The site on NSF attachment protein beta poses a mixed chemical problem: its helices and an adjoining loop present nonpolar side chains among lysines, histidines and backbone groups that can form hydrogen bonds. A binder has to cover the nonpolar surface while accommodating the polar groups around it.

Target sequence: MDNAGKEREAVQLMAEAEKRVKASHSFLRGLFGGNTRIEEACEMYTRAANMFKMAKNWSAAGNAFCQAAKLHMQLQSKHDSATSFVDAGNAYKKADPQGKVHDCGQAPHHHRRDLRDRASGH

Starting design, a 70-residue minibinder: DDSLSDEVERFQRKFNRRYQRVIDFSERHGASDDDLDDLLQVLARSLANDDDADDEAFIALLERALRRRR

Modelled complex:
Amino acid sequence: MDNAGKEREAVQLMAEAEKRVKASHSFLRGLFGGNTRIEEACEMYTRAANMFKMAKNWSAAGNAFCQAAKLHMQLQSKHDSATSFVDAGNAYKKADPQGKVHDCGQAPHHHRRDLRDRASGH
Amino acid sequence: DDSLSDEVERFQRKFNRRYQRVIDFSERHGASDDDLDDLLQVLARSLANDDDADDEAFIALLERALRRRR
């Protein structure tokens, strides 16, 4: 499997993980099915992240690890969440080694003040 | 519900702040790649314990980890 094939498979895993998270709301939310869907999504996000790493798509790897870390916190697994967050940070550092700081799951822009003024107007 | 979402965001913000401290510390001390790996393990353990230590206490942990490598 070439790098383009690895990236395509990783994108499919990301999409499938999203479907698992959405399904956690609809069927067994108050019983056991919600956590099962979230656990499956964690595995899919982690698998996608590792495939992005093998394809040297460091940005996408960081994004996938960040998603896994958030789900681990939903499962109240601080150890797994911390590990996933650190993996995300390392991937982002490889994507931009001369960059200053990469916030996990954040895309801050210098336009925030202007947008915030409009948002507060509602 | 709302409390779980707040906990996730708090934990993420704590990670972002502490990761920045590790990167800055690593640059200031000229840490090797192996040193950085050790410092990131300190970060992971600190986050997993989710203690209330301030940044000064966290920096002290990084300093101890770098000295023990010798």

The structures here are computed, not measured, and so is every verdict on whether an edit helps, hurts or preserves binding. Each design makes one edit to the template, meaning the best design so far.

## Design 1: F11M

F11M is predicted to weaken binding sharply. In the template, Phe11 on the binder's first helix lies against target Met73, Lys78, Ser81 and Phe85. With methionine, the model cannot place the binder reliably. A flexible chain probably cannot replace the broad, rigid ring that spans these residues.

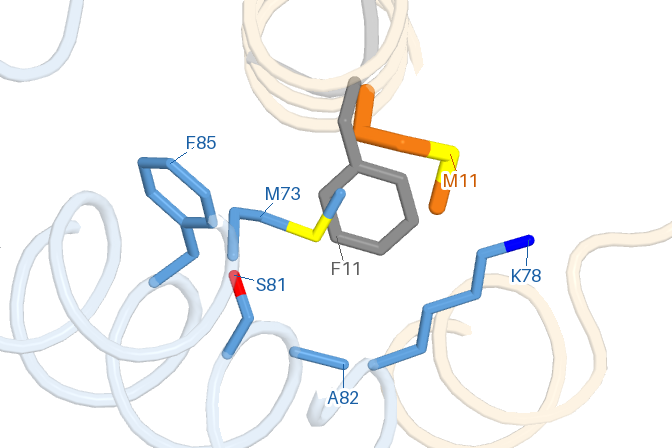
F11M laid onto the template's pose near Met73, Lys78 and Phe85, with the old side chain gray, the new one orange and target residues blue. In every panel, a dashed line is a polar contact in that particular model; some don't hold up in repeat predictions, and the text doesn't count them.

## Design 2: Q12W

A large predicted weakening also follows Q12W. Gln12, in the first helix, rests on target Phe85 and hydrogen-bonds to the backbone of Cys104. The tryptophan design has no dependable bound structure, perhaps because the fused rings fit poorly between the target's helix and loop.

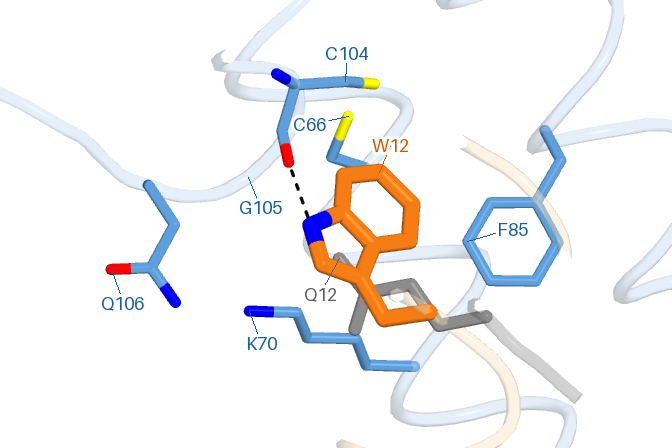
Q12W with target Lys70, Phe85 and Cys104.

## Design 3: A48V

A48V is predicted to weaken binding. Alanine and valine at this second-helix position both touch target His79. Elsewhere, binder Leu43 loses target Val86, while binder Val8 and Leu36 gain Gln74 and Lys93. The extra bulk may shift the binder into a poorer fit.

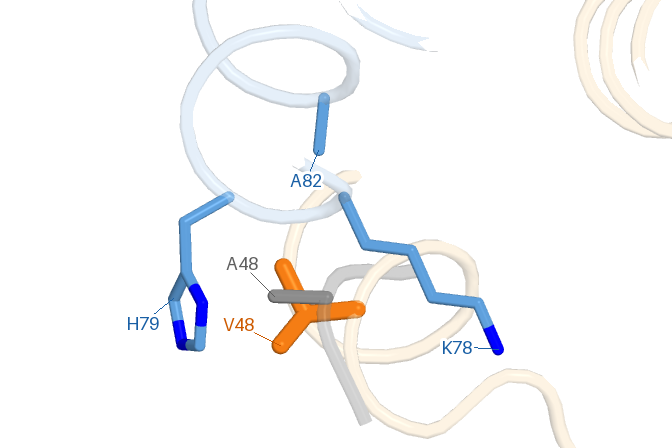
A48V with target Lys78, His79 and Ala82.

## Design 4: Q20N

Q20N is predicted to strengthen binding. Gln20, in the first helix, sits against Val101 of the target loop. The shorter asparagine touches Lys100 and hydrogen-bonds to the Val101 backbone. That better-placed amide seems to outweigh binder Asn16 losing its contact with Asp103 and its bond to Cys104. This design becomes the template.

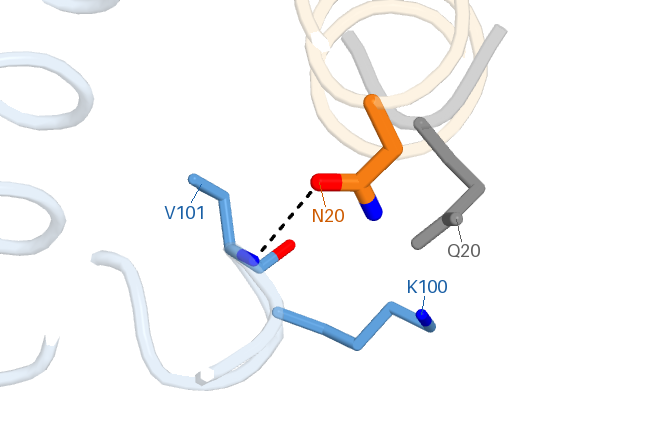
Q20N with target Lys100 and Val101.

## Design 5: Y19Q

With Y19Q, binding is predicted to weaken greatly. Tyr19, in the first helix, covers target Gly89 and Val101 and hydrogen-bonds to Asn90 and to the backbone of both Gly89 and Asn90. The glutamine design yields no trustworthy complex. Glutamine can form hydrogen bonds, but presumably lacks the reach and flat face needed here.

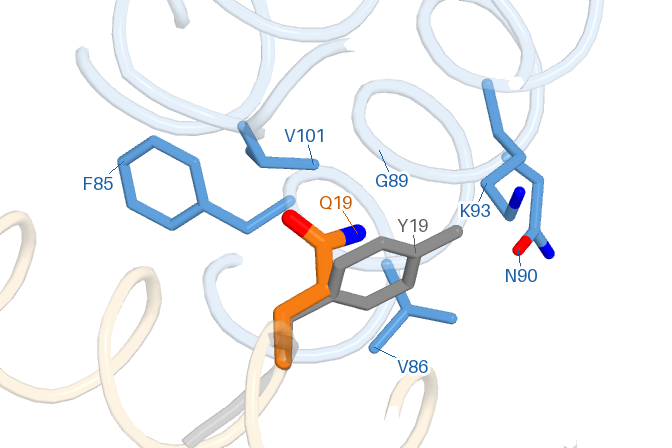
Y19Q laid onto the template's pose near target Gly89, Asn90 and Val101.

## Design 6: R13H

R13H is predicted to leave binding about the same. Arg13, in the first helix, has no lasting contact with the target, and histidine only grazes Asp103. The position appears peripheral, and the template keeps arginine.

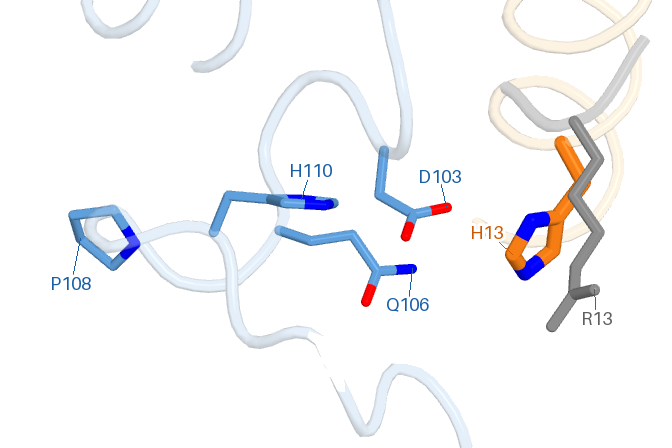
R13H with target Asp103, Gln106 and His110.

## Design 7: D50P

D50P is predicted to weaken binding severely. Asp50, in a binder loop, lies against target Lys78 and forms a salt bridge with it. Proline makes no persistent contact, and binder Tyr19 also loses a hydrogen bond to Asn90. Losing the charge pair is a likely cause, though proline may also distort the loop.

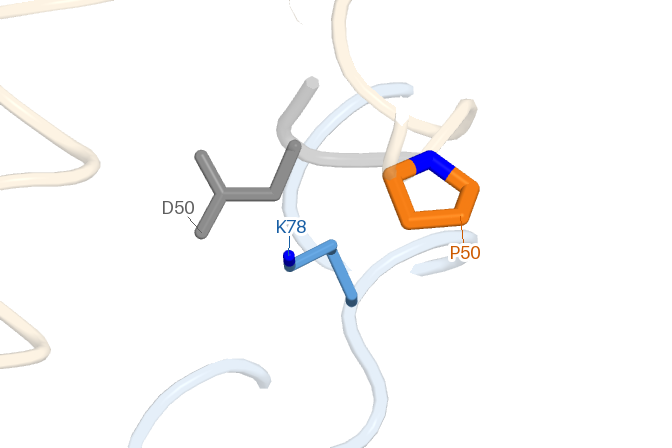
D50P with target Lys78.

## Design 8: F15V

Predicted binding holds steady with F15V. Phe15, in the first helix, touches target Phe85 and Val86. Valine keeps only Phe85, while binder Phe11 gains a contact with Ser81. A compact nonpolar group seems sufficient here, but the edit is not carried forward.

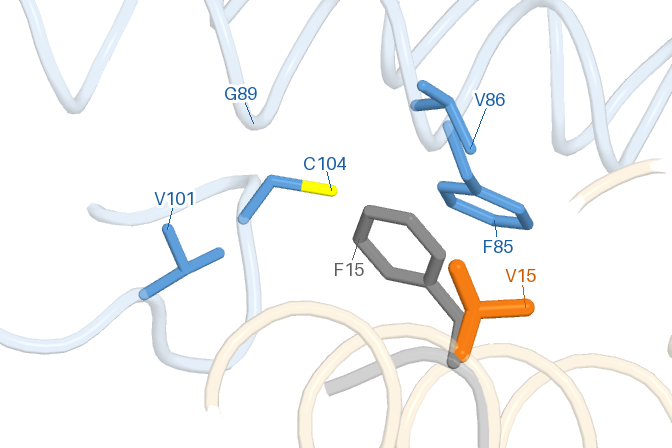
F15V with target Phe85 and Val86.

## Design 9: L40N

L40N makes little difference to predicted binding. Leu40, on the second helix, only brushes target Val86 and Asn90, and asparagine settles against Val86. With so little leucine contact to lose, a neutral polar side chain appears acceptable. The template is unchanged.

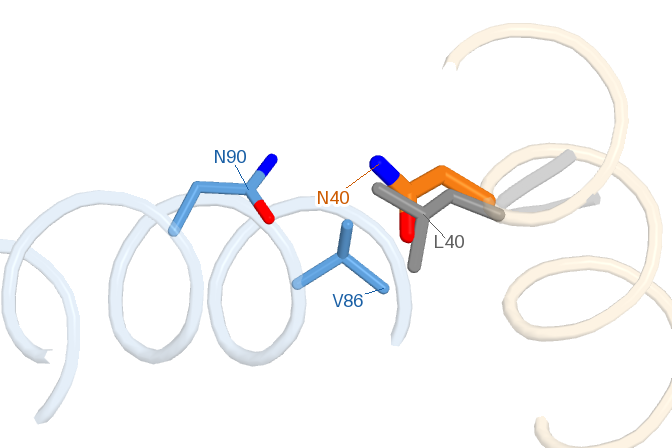
L40N with target Val86 and Asn90.

## Design 10: L40E

L40E is predicted to weaken binding drastically. Leucine's light touch on target Val86 and Asn90 gives way to a design that cannot be positioned with confidence. Since asparagine is tolerated, polarity alone is an unlikely cause. A negative charge beside nonpolar Val86 may be the problem.

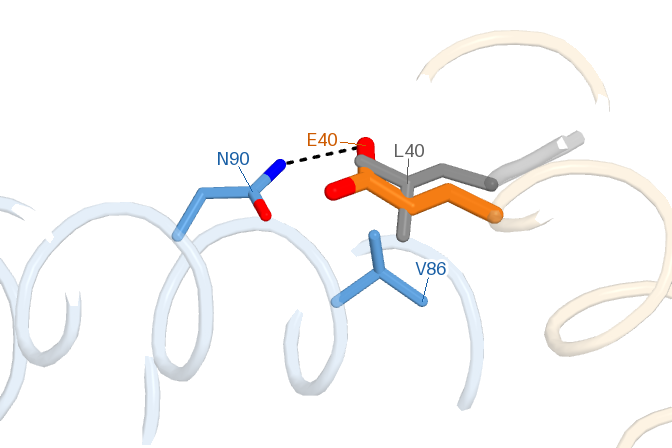
L40E with target Val86 and Asn90.

## Design 11: A44V

The edit A44V is predicted to strengthen binding. Ala44, on the second helix, scarcely reaches target Ala82 and Val86, whereas valine fits against His79 and Ala82. Its two extra methyl groups probably fill space that alanine leaves open, unlike the same substitution at position 48. Val44 joins Asn20 in the template.

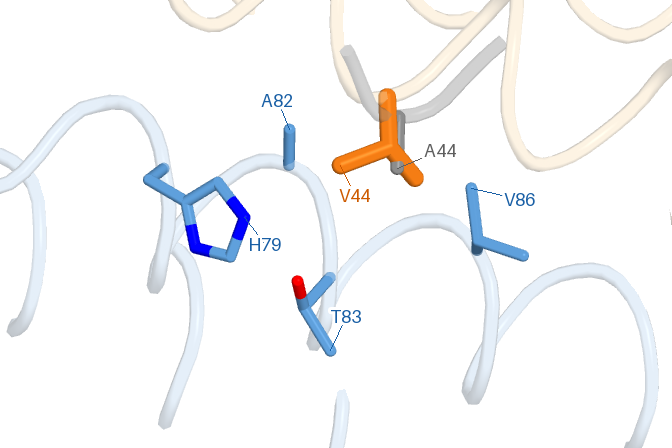
A44V with target His79, Ala82 and Val86.

## Design 12: F11L

F11L is predicted to weaken binding by a wide margin. Phe11 now contacts target Met73, Lys78, Ser81, Ala82 and Phe85, and leucine retains only Met73 and Phe85. Binder Gln12 gains packing on Cys104, but Tyr19 loses Lys93 and Asp50 loses its packing on Lys78. Together with the methionine result, this suggests that the ring's size and shape matter beyond hydrophobicity.

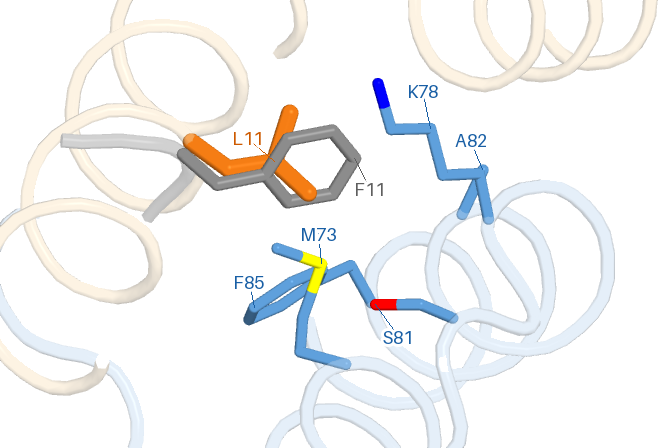
F11L with target Met73, Lys78, Ser81, Ala82 and Phe85.

## Design 13: Q12Y

Q12Y has no appreciable predicted effect on binding. Like glutamine, tyrosine touches target Phe85 and bonds to the Cys104 backbone. It trades Gly105 for Asp103 and Cys104 and adds a bond to the His102 backbone, while binder Tyr19 loses Lys93. A single ring apparently fits where tryptophan does not, but the template keeps glutamine.

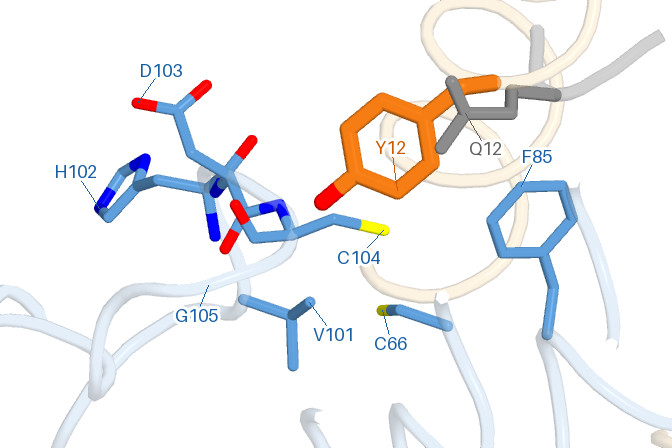
Q12Y with target Phe85, His102, Asp103 and Cys104.

## Design 14: L40K

Binding is predicted to stay level with L40K. Lysine preserves the contact that Leu40 now makes with target Val86 and adds a hydrogen bond to Asn90. Binder Arg10 also comes near the like-charged target Lys78, which may offset any gain. The edit is not kept, but it suggests that glutamate's problem is the sign of its charge.

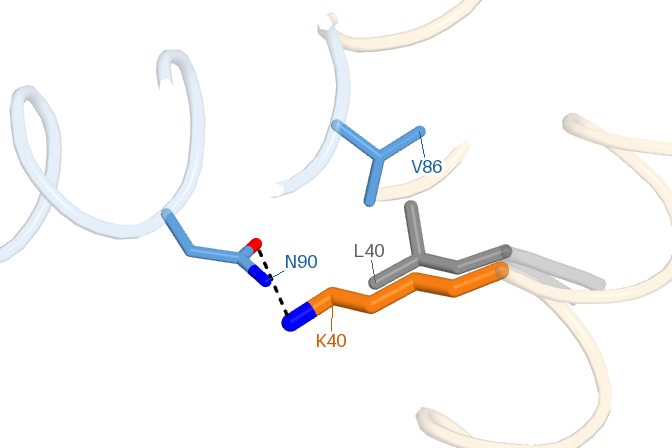
L40K with target Val86 and Asn90.

## Design 15: F15M

For F15M, the prediction is much weaker binding. Phe15 lies on target Phe85 and Val86, and the methionine design has no reliable bound arrangement. The contacts do not explain why valine, tried on an earlier template, is tolerated and methionine is not, although methionine's flexibility may contribute.

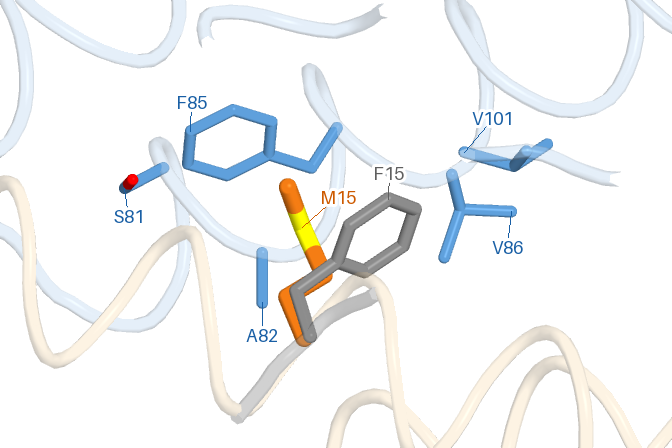
F15M laid onto the template's pose near target Phe85 and Val86.

## Design 16: Q12E

Q12E is predicted to preserve binding. Glutamate keeps glutamine's contact with target Phe85 and its bond to the Cys104 backbone, and packs against Cys104 in place of Gly105. Its charge lands near target Asp103 without evident net cost. Gln12 stays.

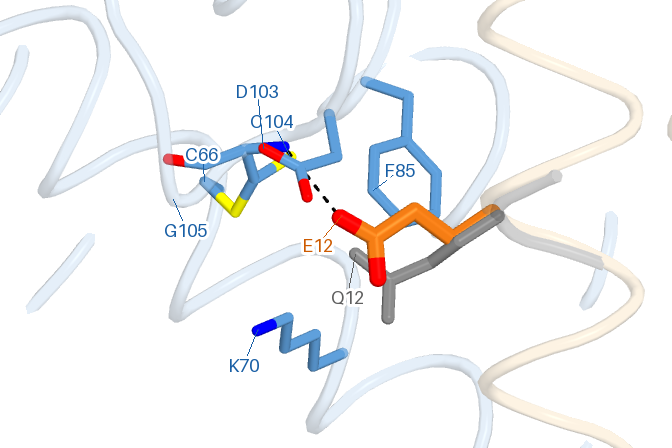
Q12E with target Phe85, Asp103 and Cys104.

## Design 17: N16I

Stronger binding is predicted for N16I. Asn16, in the first helix, touches only target Val101, while isoleucine covers Val101, His102 and Cys104. This wider nonpolar contact with the loop probably explains the gain, despite binder Arg10 approaching target Lys78. Ile16 enters the template.

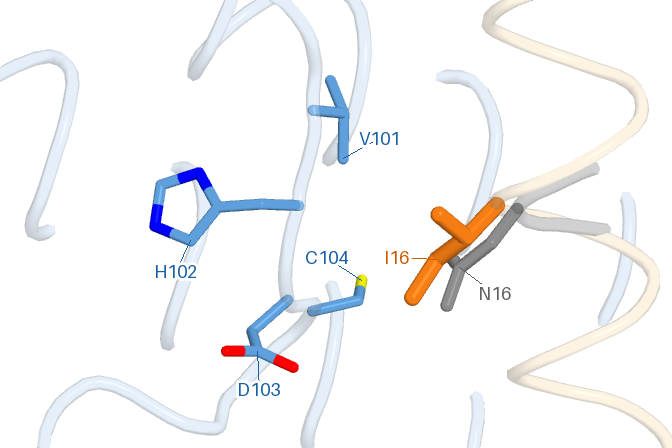
N16I with target Val101, His102 and Cys104.

## Design 18: Q12E

Repeated on the Ile16 template, Q12E again leaves predicted binding essentially unchanged. Glutamate retains glutamine's contacts with target Phe85 and Cys104, including the backbone bond, and now forms a salt bridge with Lys70. Binder Val8 loses target Met73, which may cancel the benefit. The edit is not adopted.

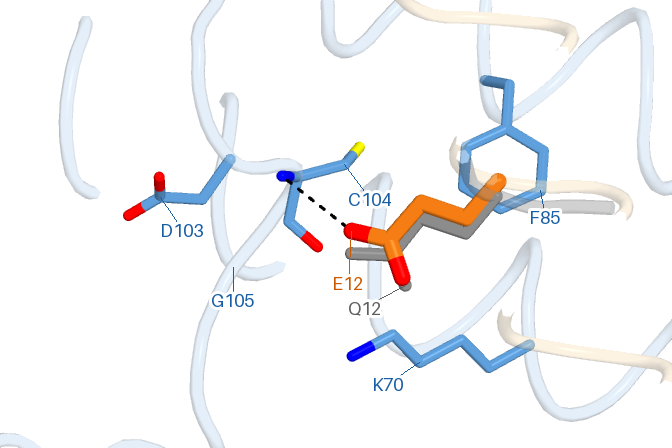
Q12E with target Lys70, Phe85 and Cys104.

## Design 19: L4Q

L4Q is predicted to be neutral for binding. Leu4, at the start of the first helix, touches target Gln74. Glutamine keeps that contact and adds a hydrogen bond to the Gln74 backbone. At this edge of the interface, the bond may merely replace one to water. Leucine is retained.

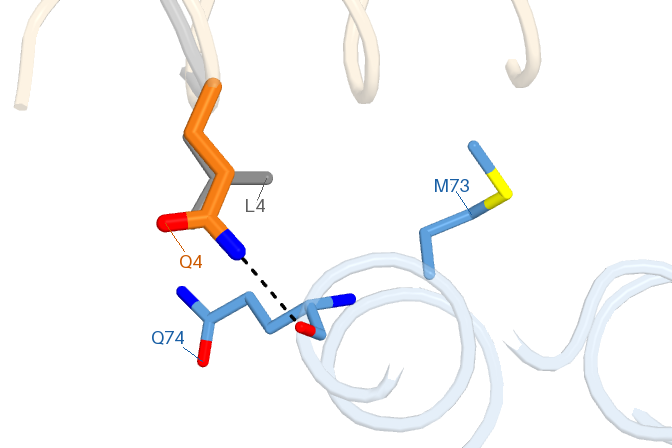
L4Q with target Met73 and Gln74.

## What the target wants

The best design overall is design 17, which carries N16I+Q20N+A44V. It has a confidently modelled interface and is predicted to bind far more strongly than the starting design.

Final sequence: DDSLSDEVERFQRKFIRRYNRVIDFSERHGASDDDLDDLLQVLVRSLANDDDADDEAFIALLERALRRRR

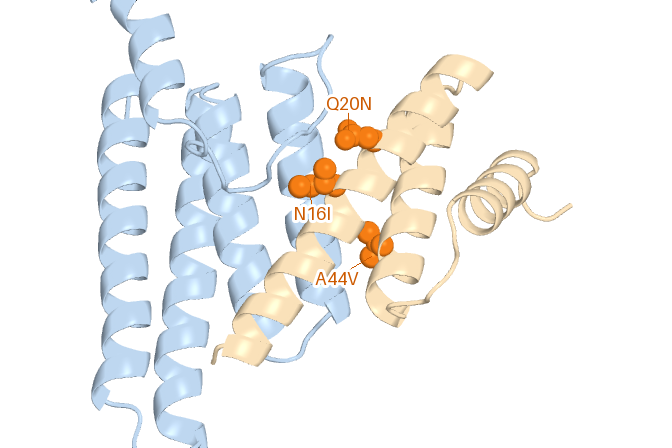
The final complex, with the target pale blue, the binder pale orange and the side chains that differ from the start shown as orange spheres.

The predictions favor a binder built around Phe11, Tyr19 and Asp50. Position 11 needs a broad ring across target Met73, Lys78 and Phe85. Position 19 suits tyrosine, which both covers Gly89 and hydrogen-bonds to Asn90, and position 50 suits an acid paired with Lys78.

Along the target loop, the favored choices are nonpolar isoleucine at binder position 16 and a short amide at 20 that bonds to the Val101 backbone. Against target His79 and Ala82, position 44 benefits from valine, while 48 does better as alanine.

Position 12 accepts glutamine, glutamate or tyrosine, all of which bond to the target's Cys104 backbone, and position 15 accepts phenylalanine or valine against Phe85. Positions 4 and 13 tolerate the edits tried, and 40 takes leucine, asparagine or lysine, but added hydrogen bonds or salt bridges do not by themselves ensure stronger predicted binding. The predictions argue against methionine or leucine at 11, tryptophan at 12, methionine at 15, glutamine at 19, glutamate at 40, valine at 48 and proline at 50.